The target was an SGNH hydrolase-type esterase domain-containing protein from an Acidobacteriota bacterium: MSAVEVHSSTARGAVVAFGDSITDGSCATPDGHDRWEDVLYARLAAAGARLGMINAGIGGNTVIRVPPVGSVPGVERLDRDVLSLAGITHVIIFLGTNDLRREATAEQVIAGLEEIVGRIKAQGLKVIGTTIIPRNPKPRGGLPPELGFGPERNARRHAINEWARNNTELDALIDFDAVTQDPDDPDFIYPPYDCDGIHPNVFGYAAMGRSIDLGVFGVSQ

The starting binder was a nanobody, numbered here sequentially along its chain: QVQLVESGGGSVQAGGSLRLSCAASGVTFSNYVMGWFRQAPGKQREFVAAIYTRNGKTYYADSVKGRFTITRDNAKNTMYLQMDSLKPEDTAVYYCNARDRSGLVPGPRYWGQGTQVTVSS

Here is the predicted structure of the unmutated complex.
């Protein structure tokens, strides 16, 4: 887990990016500070928000326990990786693609996300949802074909995203799906943002980080 | 300047009931999350229950669902925890807390002094 902790002793709070490989930064530049949450942090710092940024991304991470089990799922690691942290104020939840790759139903993923949202709200934290970004049917760069999203997995993705867009329990929503989708085909990553059919490249990460309304954090733009 | 004072703790046999109170001062309830945490000797403080003062929405830890009920009385600036079907594992110091949610950045947590609950078998 990596974070940019500038001026943490004077901070008003911290934002936790709670996610998977797209938050951990696959296809980003190693040590380049060009993940979407790094871009968000730079914008918050430039605006004088005095909010830290904590990266709680784990490659391959799921919302719920669904085989094959790789890492501790979001519902089970929430206390360890998020709620136990001192001084946090906001949590951005960005999970679900790896559950769908494992054939979880939309209803199963939504139930897990609802549990996570409720536990964050019970702590008095602000909870910010996201939408699951497109995942091409045929991954690239030598990735196995079973990692791609065909029509059934995409239907589940769209169902979860509509739930998120209409969920009044969220304090805000960041629509990463709308930012990253191909305008001609919402089931595909917009090609200039695409690394390997699953992850954004650095241009996609920049677009994602720039898309976030800083007003969510009490900052005017 | 928020001050929280817990009361209502004590000793009870397993299966019994207790009602905890948390009186708040230095605050007018508007948009707070009020809650209870507990800490047994040698263990980390753990979440028990919370209530949003504005709309009354409640949250519970799995270990207490169905047995504990959190309520509030905004006119008295007081929150309550009704604890039924108590078990020895509920033995702990219970802390009231409050967090202001009126802004886009939540405020700090305020804590009470704690009240002891002991459940004997």
């Amino acid at each position: 887990m990596s974070a940019v902790e500038v001026h943490s002793s004077t901070a008003r709070g911290a934002v936790v990016a709670f996610g998977d490989s797209i938050t951990d930064g696959s296809c980003a530049t190693p040590d380049g500070h060009d993940r979407w949450e790094d871009v968000l942090y730079a914008r918050l710092a430039a605006a004088g928000a005095r909010l830290g940024m904590i990266n709680a991304g784990i490659g391959g991470n799921t919302v719920i326990r669904v085989p094959p089990v790789g890492s501790v799922p979001g519902v089970e690691r929430l206390d360890r990786d998020v709620l136990s942290l001192a001084g946090i104020t906001h949590v951005i939840i960005f999970l679900g693609t790896n559950d769908l790759r494992r054939e979880a139903t939309a209803e199963q993923v939504i139930a897990g996300l609802e549990e996570i949202v409720g536990r964050i709200k019970a702590q008095g934290l602000k909870v910010i949802g996201t939408t699951i970004i497109p995942r091409n049917p045929k991954p690239r760069g030598g990735l196995p074909p079973e990692l791609g999203f065909g029509p059934e997995r995409n239907a589940r993705r769209h169902a979860i995203n509509e739930w998120a867009r209409n969920n009044t329990e969220l304090d805000a929503l960041i629509d990463f799906d709308a930012v990253t989708q191909d305008p001609d085909d919402p089931d595909f990553i917009y090609p200039p943002y695409d690394c390997d059919g699953i992850h954004p490249n650095v241009f996609g990460y920049a677009a994602m980080g720039r898309s976030i309304d800083l007003g969510v954090f009490g900052v005017s733009q | 300047q928020v001050q929280l004072v817990e009361s209502g703790g004590g000793s009870v046999q397993a299966g019994g009931s207790l009602r905890l109170s948390c009186a708040a001062s230095g605050v007018t309830f508007s948009n707070y999350v009020m809650g209870w945490f507990r800490q047994a000797p040698g263990k980390q403080r753990e979440f028990v229950a919370a209530i949003y003062t504005r709309n009354g929405k409640t949250y519970y830890a799995d270990s207490v669902k169905g047995r504990f009920t959190i309520t509030r009385d905004n006119a008295k600036n007081t929150m309550y925890l009704q604890m039924d079907s108590l078990k020895p594992e509920d033995t702990a110091v219970y802390y009231c807390n409050a967090r202001d949610r009126s802004g886009l950045v939540p405020g700090p947590r305020y804590w009470g002094q704690g009240t002891q609950v002991t459940v004997s078998s």

The site centred on the end of a target helix, Gly118 to Gln123, running on through Gly124 and Leu125 to Lys126. Nearby lay Thr89, His90 and two acids, Glu169 and Asp171. The nanobody's Phe47, Ala50, Tyr52 and Tyr59 covered the helix, while its CDR3 loop reached across Lys126 to His90. All structures and binding effects here were computed, not measured, and may be mistaken.

The starting design was the first template, meaning the best design so far. On it, Y59R/L104I scored far below the original. In CDR2, Tyr59 had rested on the target's Gly118, Lys121 and Ala122; in CDR3, Leu104 had touched target Gly218 and made a backbone hydrogen bond to His90. The mutant could not be placed reliably, so neither swap could be singled out.

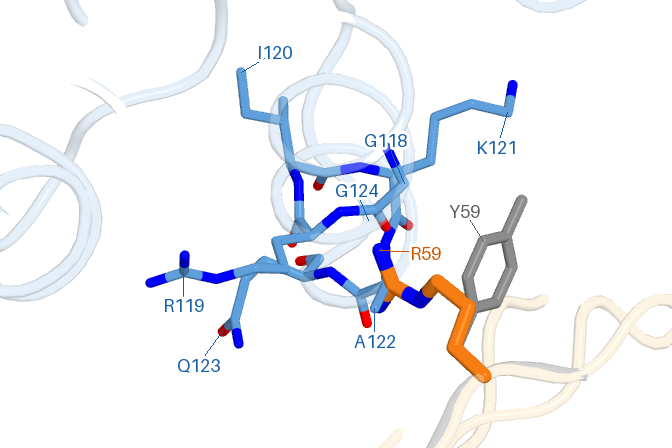
Y59R is laid onto the template's pose near target Gly118, Lys121 and Ala122, with the old side chain gray, the new one orange and target residues blue. Dashes in these pictures mark polar contacts in a single prediction; a bond that most other predictions lack is treated as absent in the text.

With Y59L/V105W/R109H, predicted affinity was much lower. Besides Tyr59, this replaced Val105, which had nestled against target Arg12, Thr89 and His90, and Arg109, which had hydrogen-bonded to target Gln123. Tryptophan may have been too bulky for the valine's place, but no dependable pose emerged to show it.

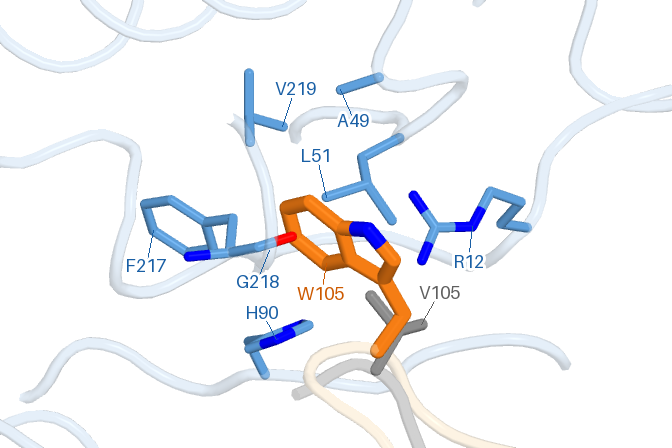
V105W is overlaid on the template's pose beside target Arg12, Leu51 and His90.

Y59Q/P106L also scored far below the template, with no clear binding mode. The binder's Pro106 had lain against target Thr89 and Lys126. Proline restricts the backbone, so leucine may have loosened CDR3 just as the helix lost its aromatic cover.

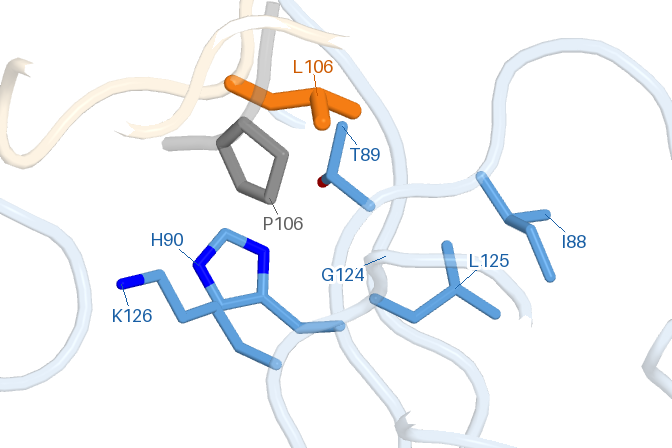
P106L appears on the template's pose with target Thr89, His90 and Lys126.

Predicted affinity was far lower for R99I/R101K. In CDR3, Arg99 had hydrogen-bonded to the backbone of target Ile88 and Gln123. Arg101 had bonded to the backbone of target Leu125 and formed a salt bridge with Asp171. The mutant's placement was uncertain; keeping a positive charge at 101 was evidently not enough to rescue this pair.

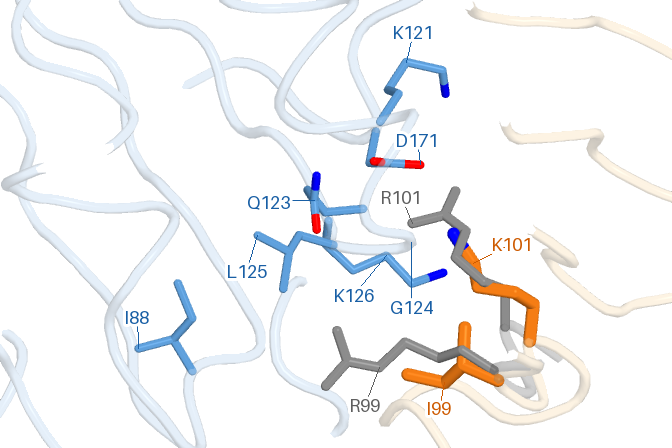
R99I/R101K is laid onto the template's pose near target Ile88, Gln123, Leu125 and Asp171.

Y59P/R99H/L104P scored far below the template too, and gave no trustworthy pose. It altered the binder's contacts with the target helix, Gly124 and His90 at once. Proline lacks a backbone NH and could have distorted either CDR.

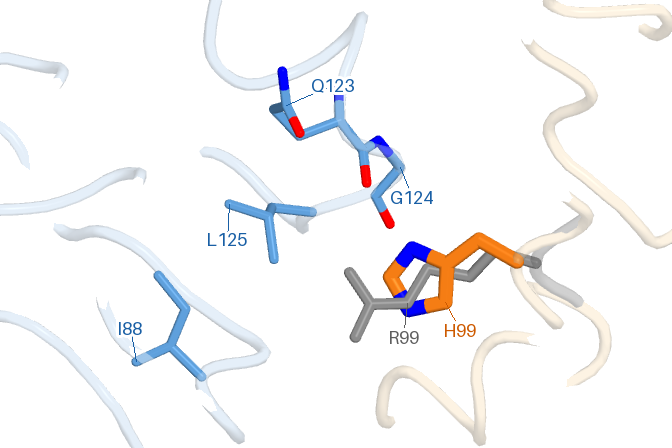
R99H is overlaid on the template's pose beside target Ile88, Gln123 and Gly124.

Y52F/R101T/G103E scored above the template and replaced it. Phe52 still leaned on target Lys121, without tyrosine's hydrogen bond. Thr101 gave up the links to target Asp171 and Leu125, but bonded through its backbone to Lys126 and no longer put a positive charge near Lys121 and Lys126. Glu103 kept glycine's backbone bond to Lys126. Elsewhere, binder Val33 gained contact with target Ala122, Tyr59 lost touch with Lys121, and Arg99 lost its bond to Gln123. Reduced repulsion may have helped, though no swap was tested alone.

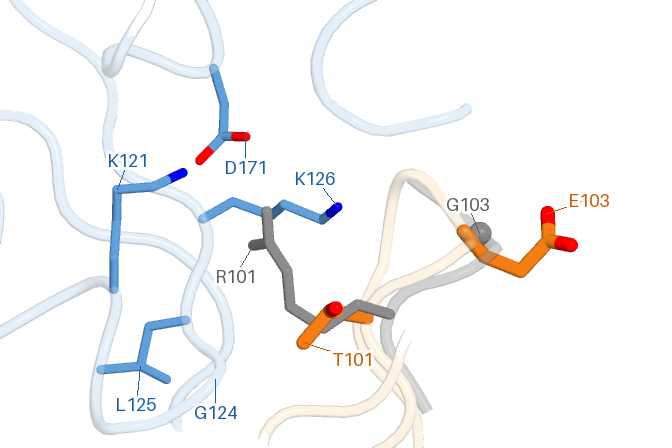
R101T and G103E are shown with target Lys121, Gly124, Lys126 and Asp171.

With E103G/L104A/R109N, predicted affinity was higher again, and this became the template. The restored Gly103 and the new Ala104 kept their backbone bonds to target Lys126 and His90, respectively, suggesting that the main chain did the work here. Leucine's contact with target Gly218 vanished, and Asn109 retained none of arginine's hold on Gln123. These losses did not explain the gain.

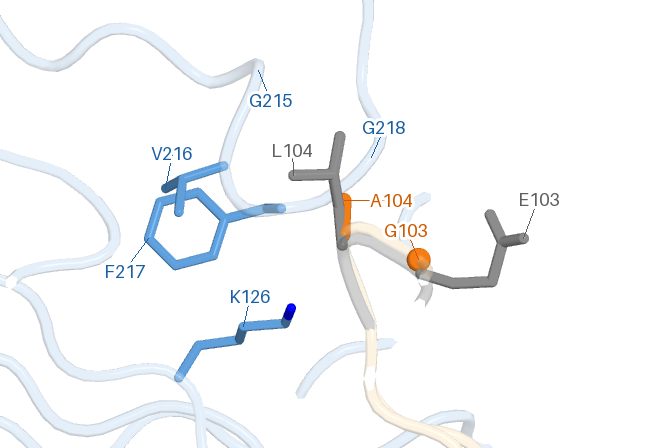
E103G and L104A are shown near target Lys126, Phe217 and Gly218.

V33G/A50L/A104H scored below that template. The nanobody was modelled in a different position, with Leu50 on target His158, His104 on Val179 and Tyr190, and Gly33 without a steady partner. Val33 and Ala50 had sat against target Gly124 and Ala122, so shrinking one and enlarging the other may have spoiled a close fit.

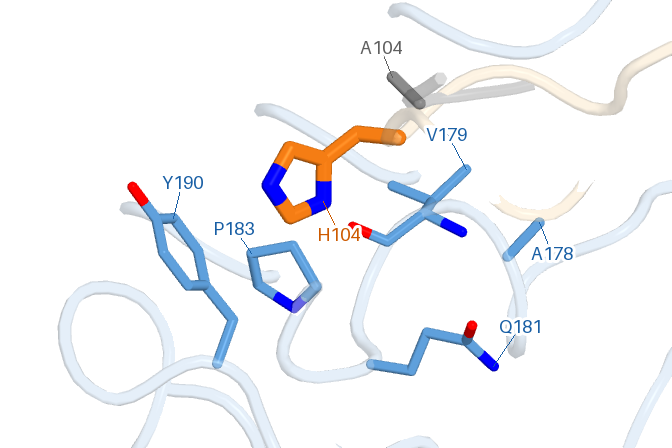
A104H is shown near target Val179 and Tyr190, with the old binder laid onto the new pose.

F29S/T101R had higher predicted affinity, and both swaps were carried forward. Arg101 recovered its salt bridge with target Asp171 and its bond to Leu125 while keeping the backbone bond to Lys126, and binder Ala104 now touched target Phe217. These contacts plausibly outweighed repulsion from the nearby lysines, which cast doubt on threonine as the source of the earlier gain. Position 29, in CDR1, made no steady contact before or after, though an indirect effect remained possible.

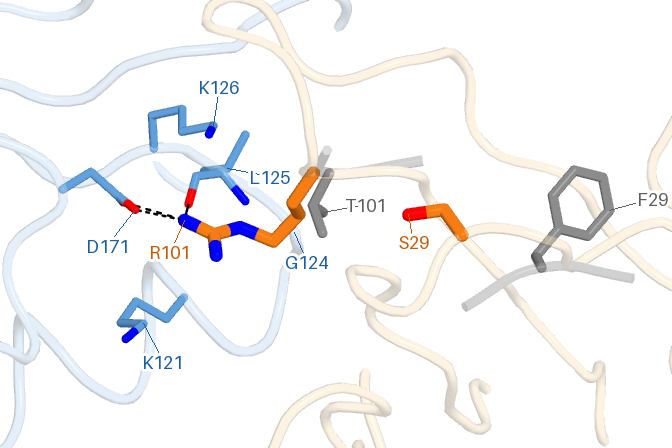
F29S/T101R is shown with target Lys121, Leu125, Lys126 and Asp171.

V33I/R101Y/A104L scored far below the new template and could not be docked with confidence. Tyrosine could not replace Arg101's salt bridge, and isoleucine may have crowded target Gly124. Leucine at 104 had been accommodated in earlier templates, making it a less likely sole cause.

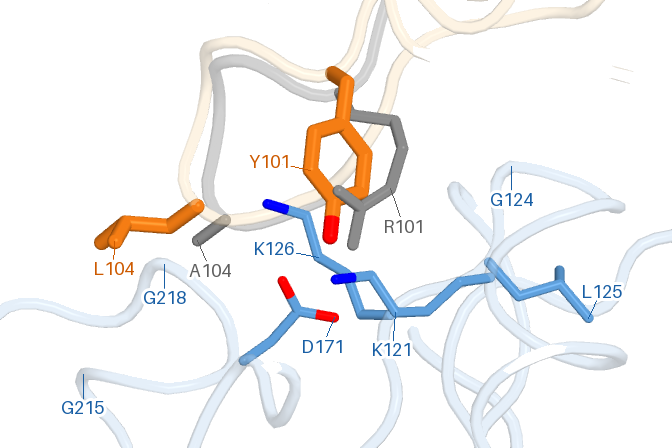
R101Y and A104L are laid onto the template's pose near target Lys126, Asp171 and Gly218.

For Y59N/R99K, predicted affinity was much lower and the pose unresolved. In the template, Tyr59 covered target Gly118 and Ala122, while Arg99 now simply lay against Gly124. Such small target residues leave backbone exposed, which a flat ring or guanidinium group may cover better than asparagine or lysine.

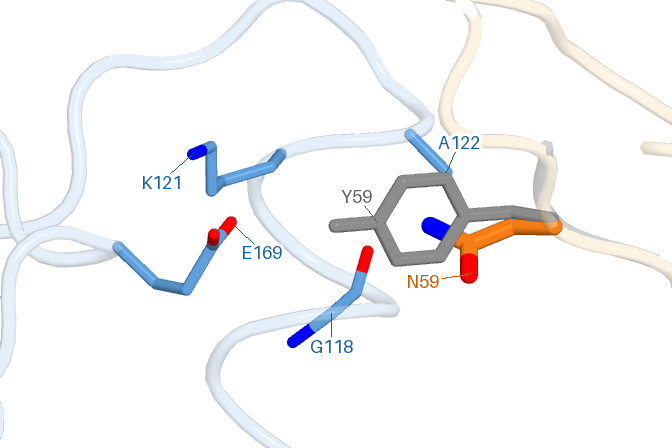
Y59N appears on the template's pose beside target Gly118, Lys121 and Ala122.

R99F/R101E/P106L likewise scored far below the template. It replaced three CDR3 residues that had lain along target Gly124, Lys126 and Thr89. Glutamate at 101 might have been repelled by target Asp171, but without a reliable pose that remained an inference.

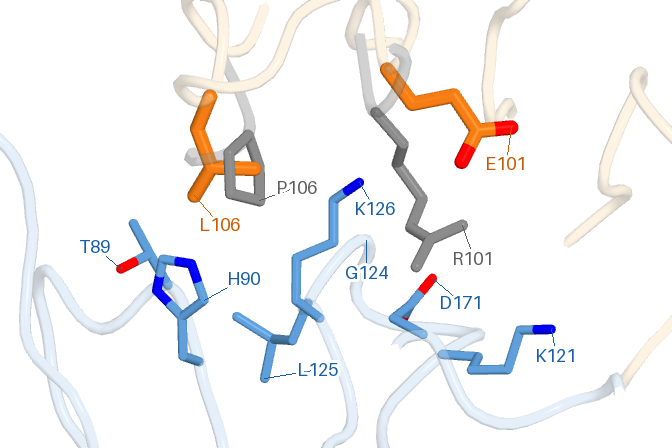
R101E and P106L are overlaid on the template's pose with target Thr89, Lys126 and Asp171.

Y59F/G103R/V105K gave far lower predicted affinity. The nanobody moved, taking Phe59 to target Ala155, His158, Ala159 and Glu162, while Arg103 and Lys105 found no steady partners. At the original site, these new positive charges would have approached target Lys126 and Arg12, a plausible reason for the move.

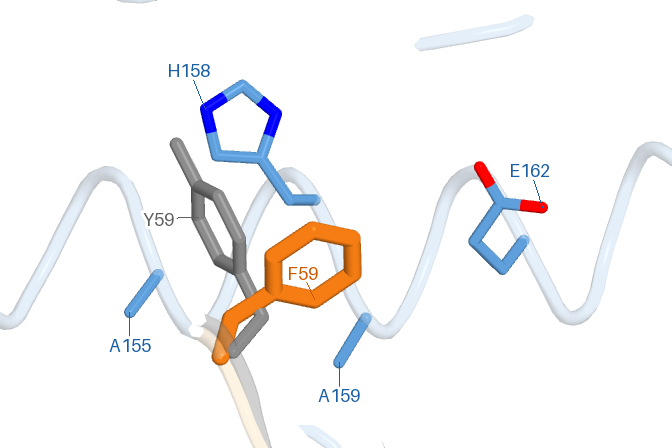
Y59F is shown near target Ala155, His158, Ala159 and Glu162, with the old binder laid onto the new pose.

K57R/R99S scored far below the template, with no convincing placement. The binder's Lys57 had formed a salt bridge with target Glu169. Arginine could in principle have kept it, so suspicion fell more on serine, perhaps too short to cover target Gly124, but the swaps were not separated.

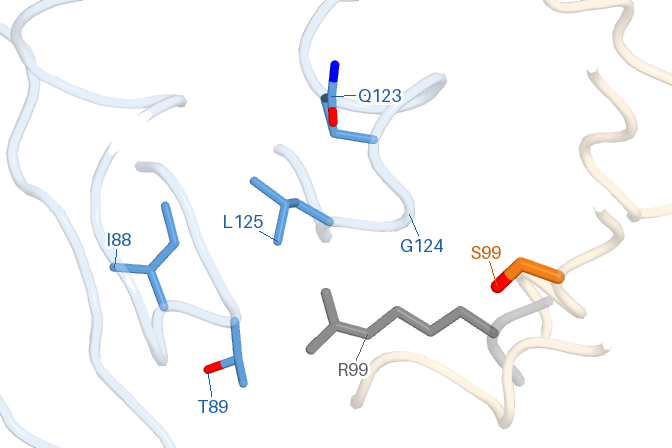
R99S is shown with target Ile88, Gln123 and Gly124.

Predicted affinity was also far lower for F52Y/K57Y/G103Q. In a changed pose, Tyr52 bonded to target Asp187 instead of resting on Lys121, Tyr57 had no steady contact, and Gln103 only grazed target Gln181 and Pro186. Since Tyr52 had fitted the original site in the starting design, losing the Glu169 salt bridge seemed a likelier contributor.

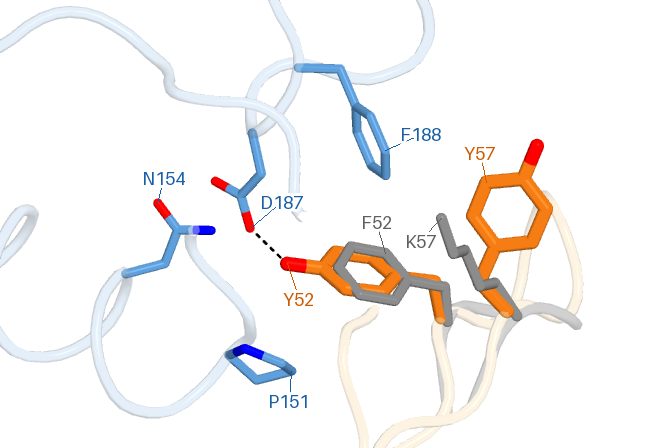
F52Y and K57Y are shown near target Asp187 and Phe188, with the old binder laid onto the new pose.

The best design overall carried F29S/Y52F/L104A/R109N and scored far above the start: QVQLVESGGGSVQAGGSLRLSCAASGVTSSNYVMGWFRQAPGKQREFVAAIFTRNGKTYYADSVKGRFTITRDNAKNTMYLQMDSLKPEDTAVYYCNARDRSGAVPGPNYWGQGTQVTVSS

Its interface was confidently modelled at the original site. It included framework Phe37 against target Gln123, and a possible repulsion between binder Asp62 and target Glu115.

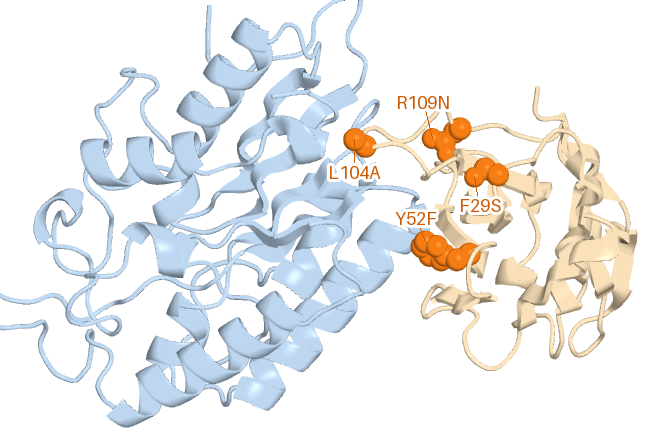
The whole final complex shows the target in pale blue, the binder in pale orange and side chains changed from the start as orange spheres.

So what did this target want? Swaps always came in groups, so each preference is an inference. The predictions favored aromatic Phe47, Phe52 and Tyr59 over the target helix, with compact Val33 and Ala50 alongside and Arg99 over target Gly124. They favored Lys57 and Arg101 opposite target Glu169 and Asp171. Further along CDR3, they favored small residues at 103 and 104 that bond through the backbone, followed by Val105 and Pro106 against target Thr89; arginine at 109 was dispensable. They disfavored every combination that replaced Lys57, Tyr59, Arg99 or Pro106, put bulk at 105, or brought new positive charge to 103 and 105.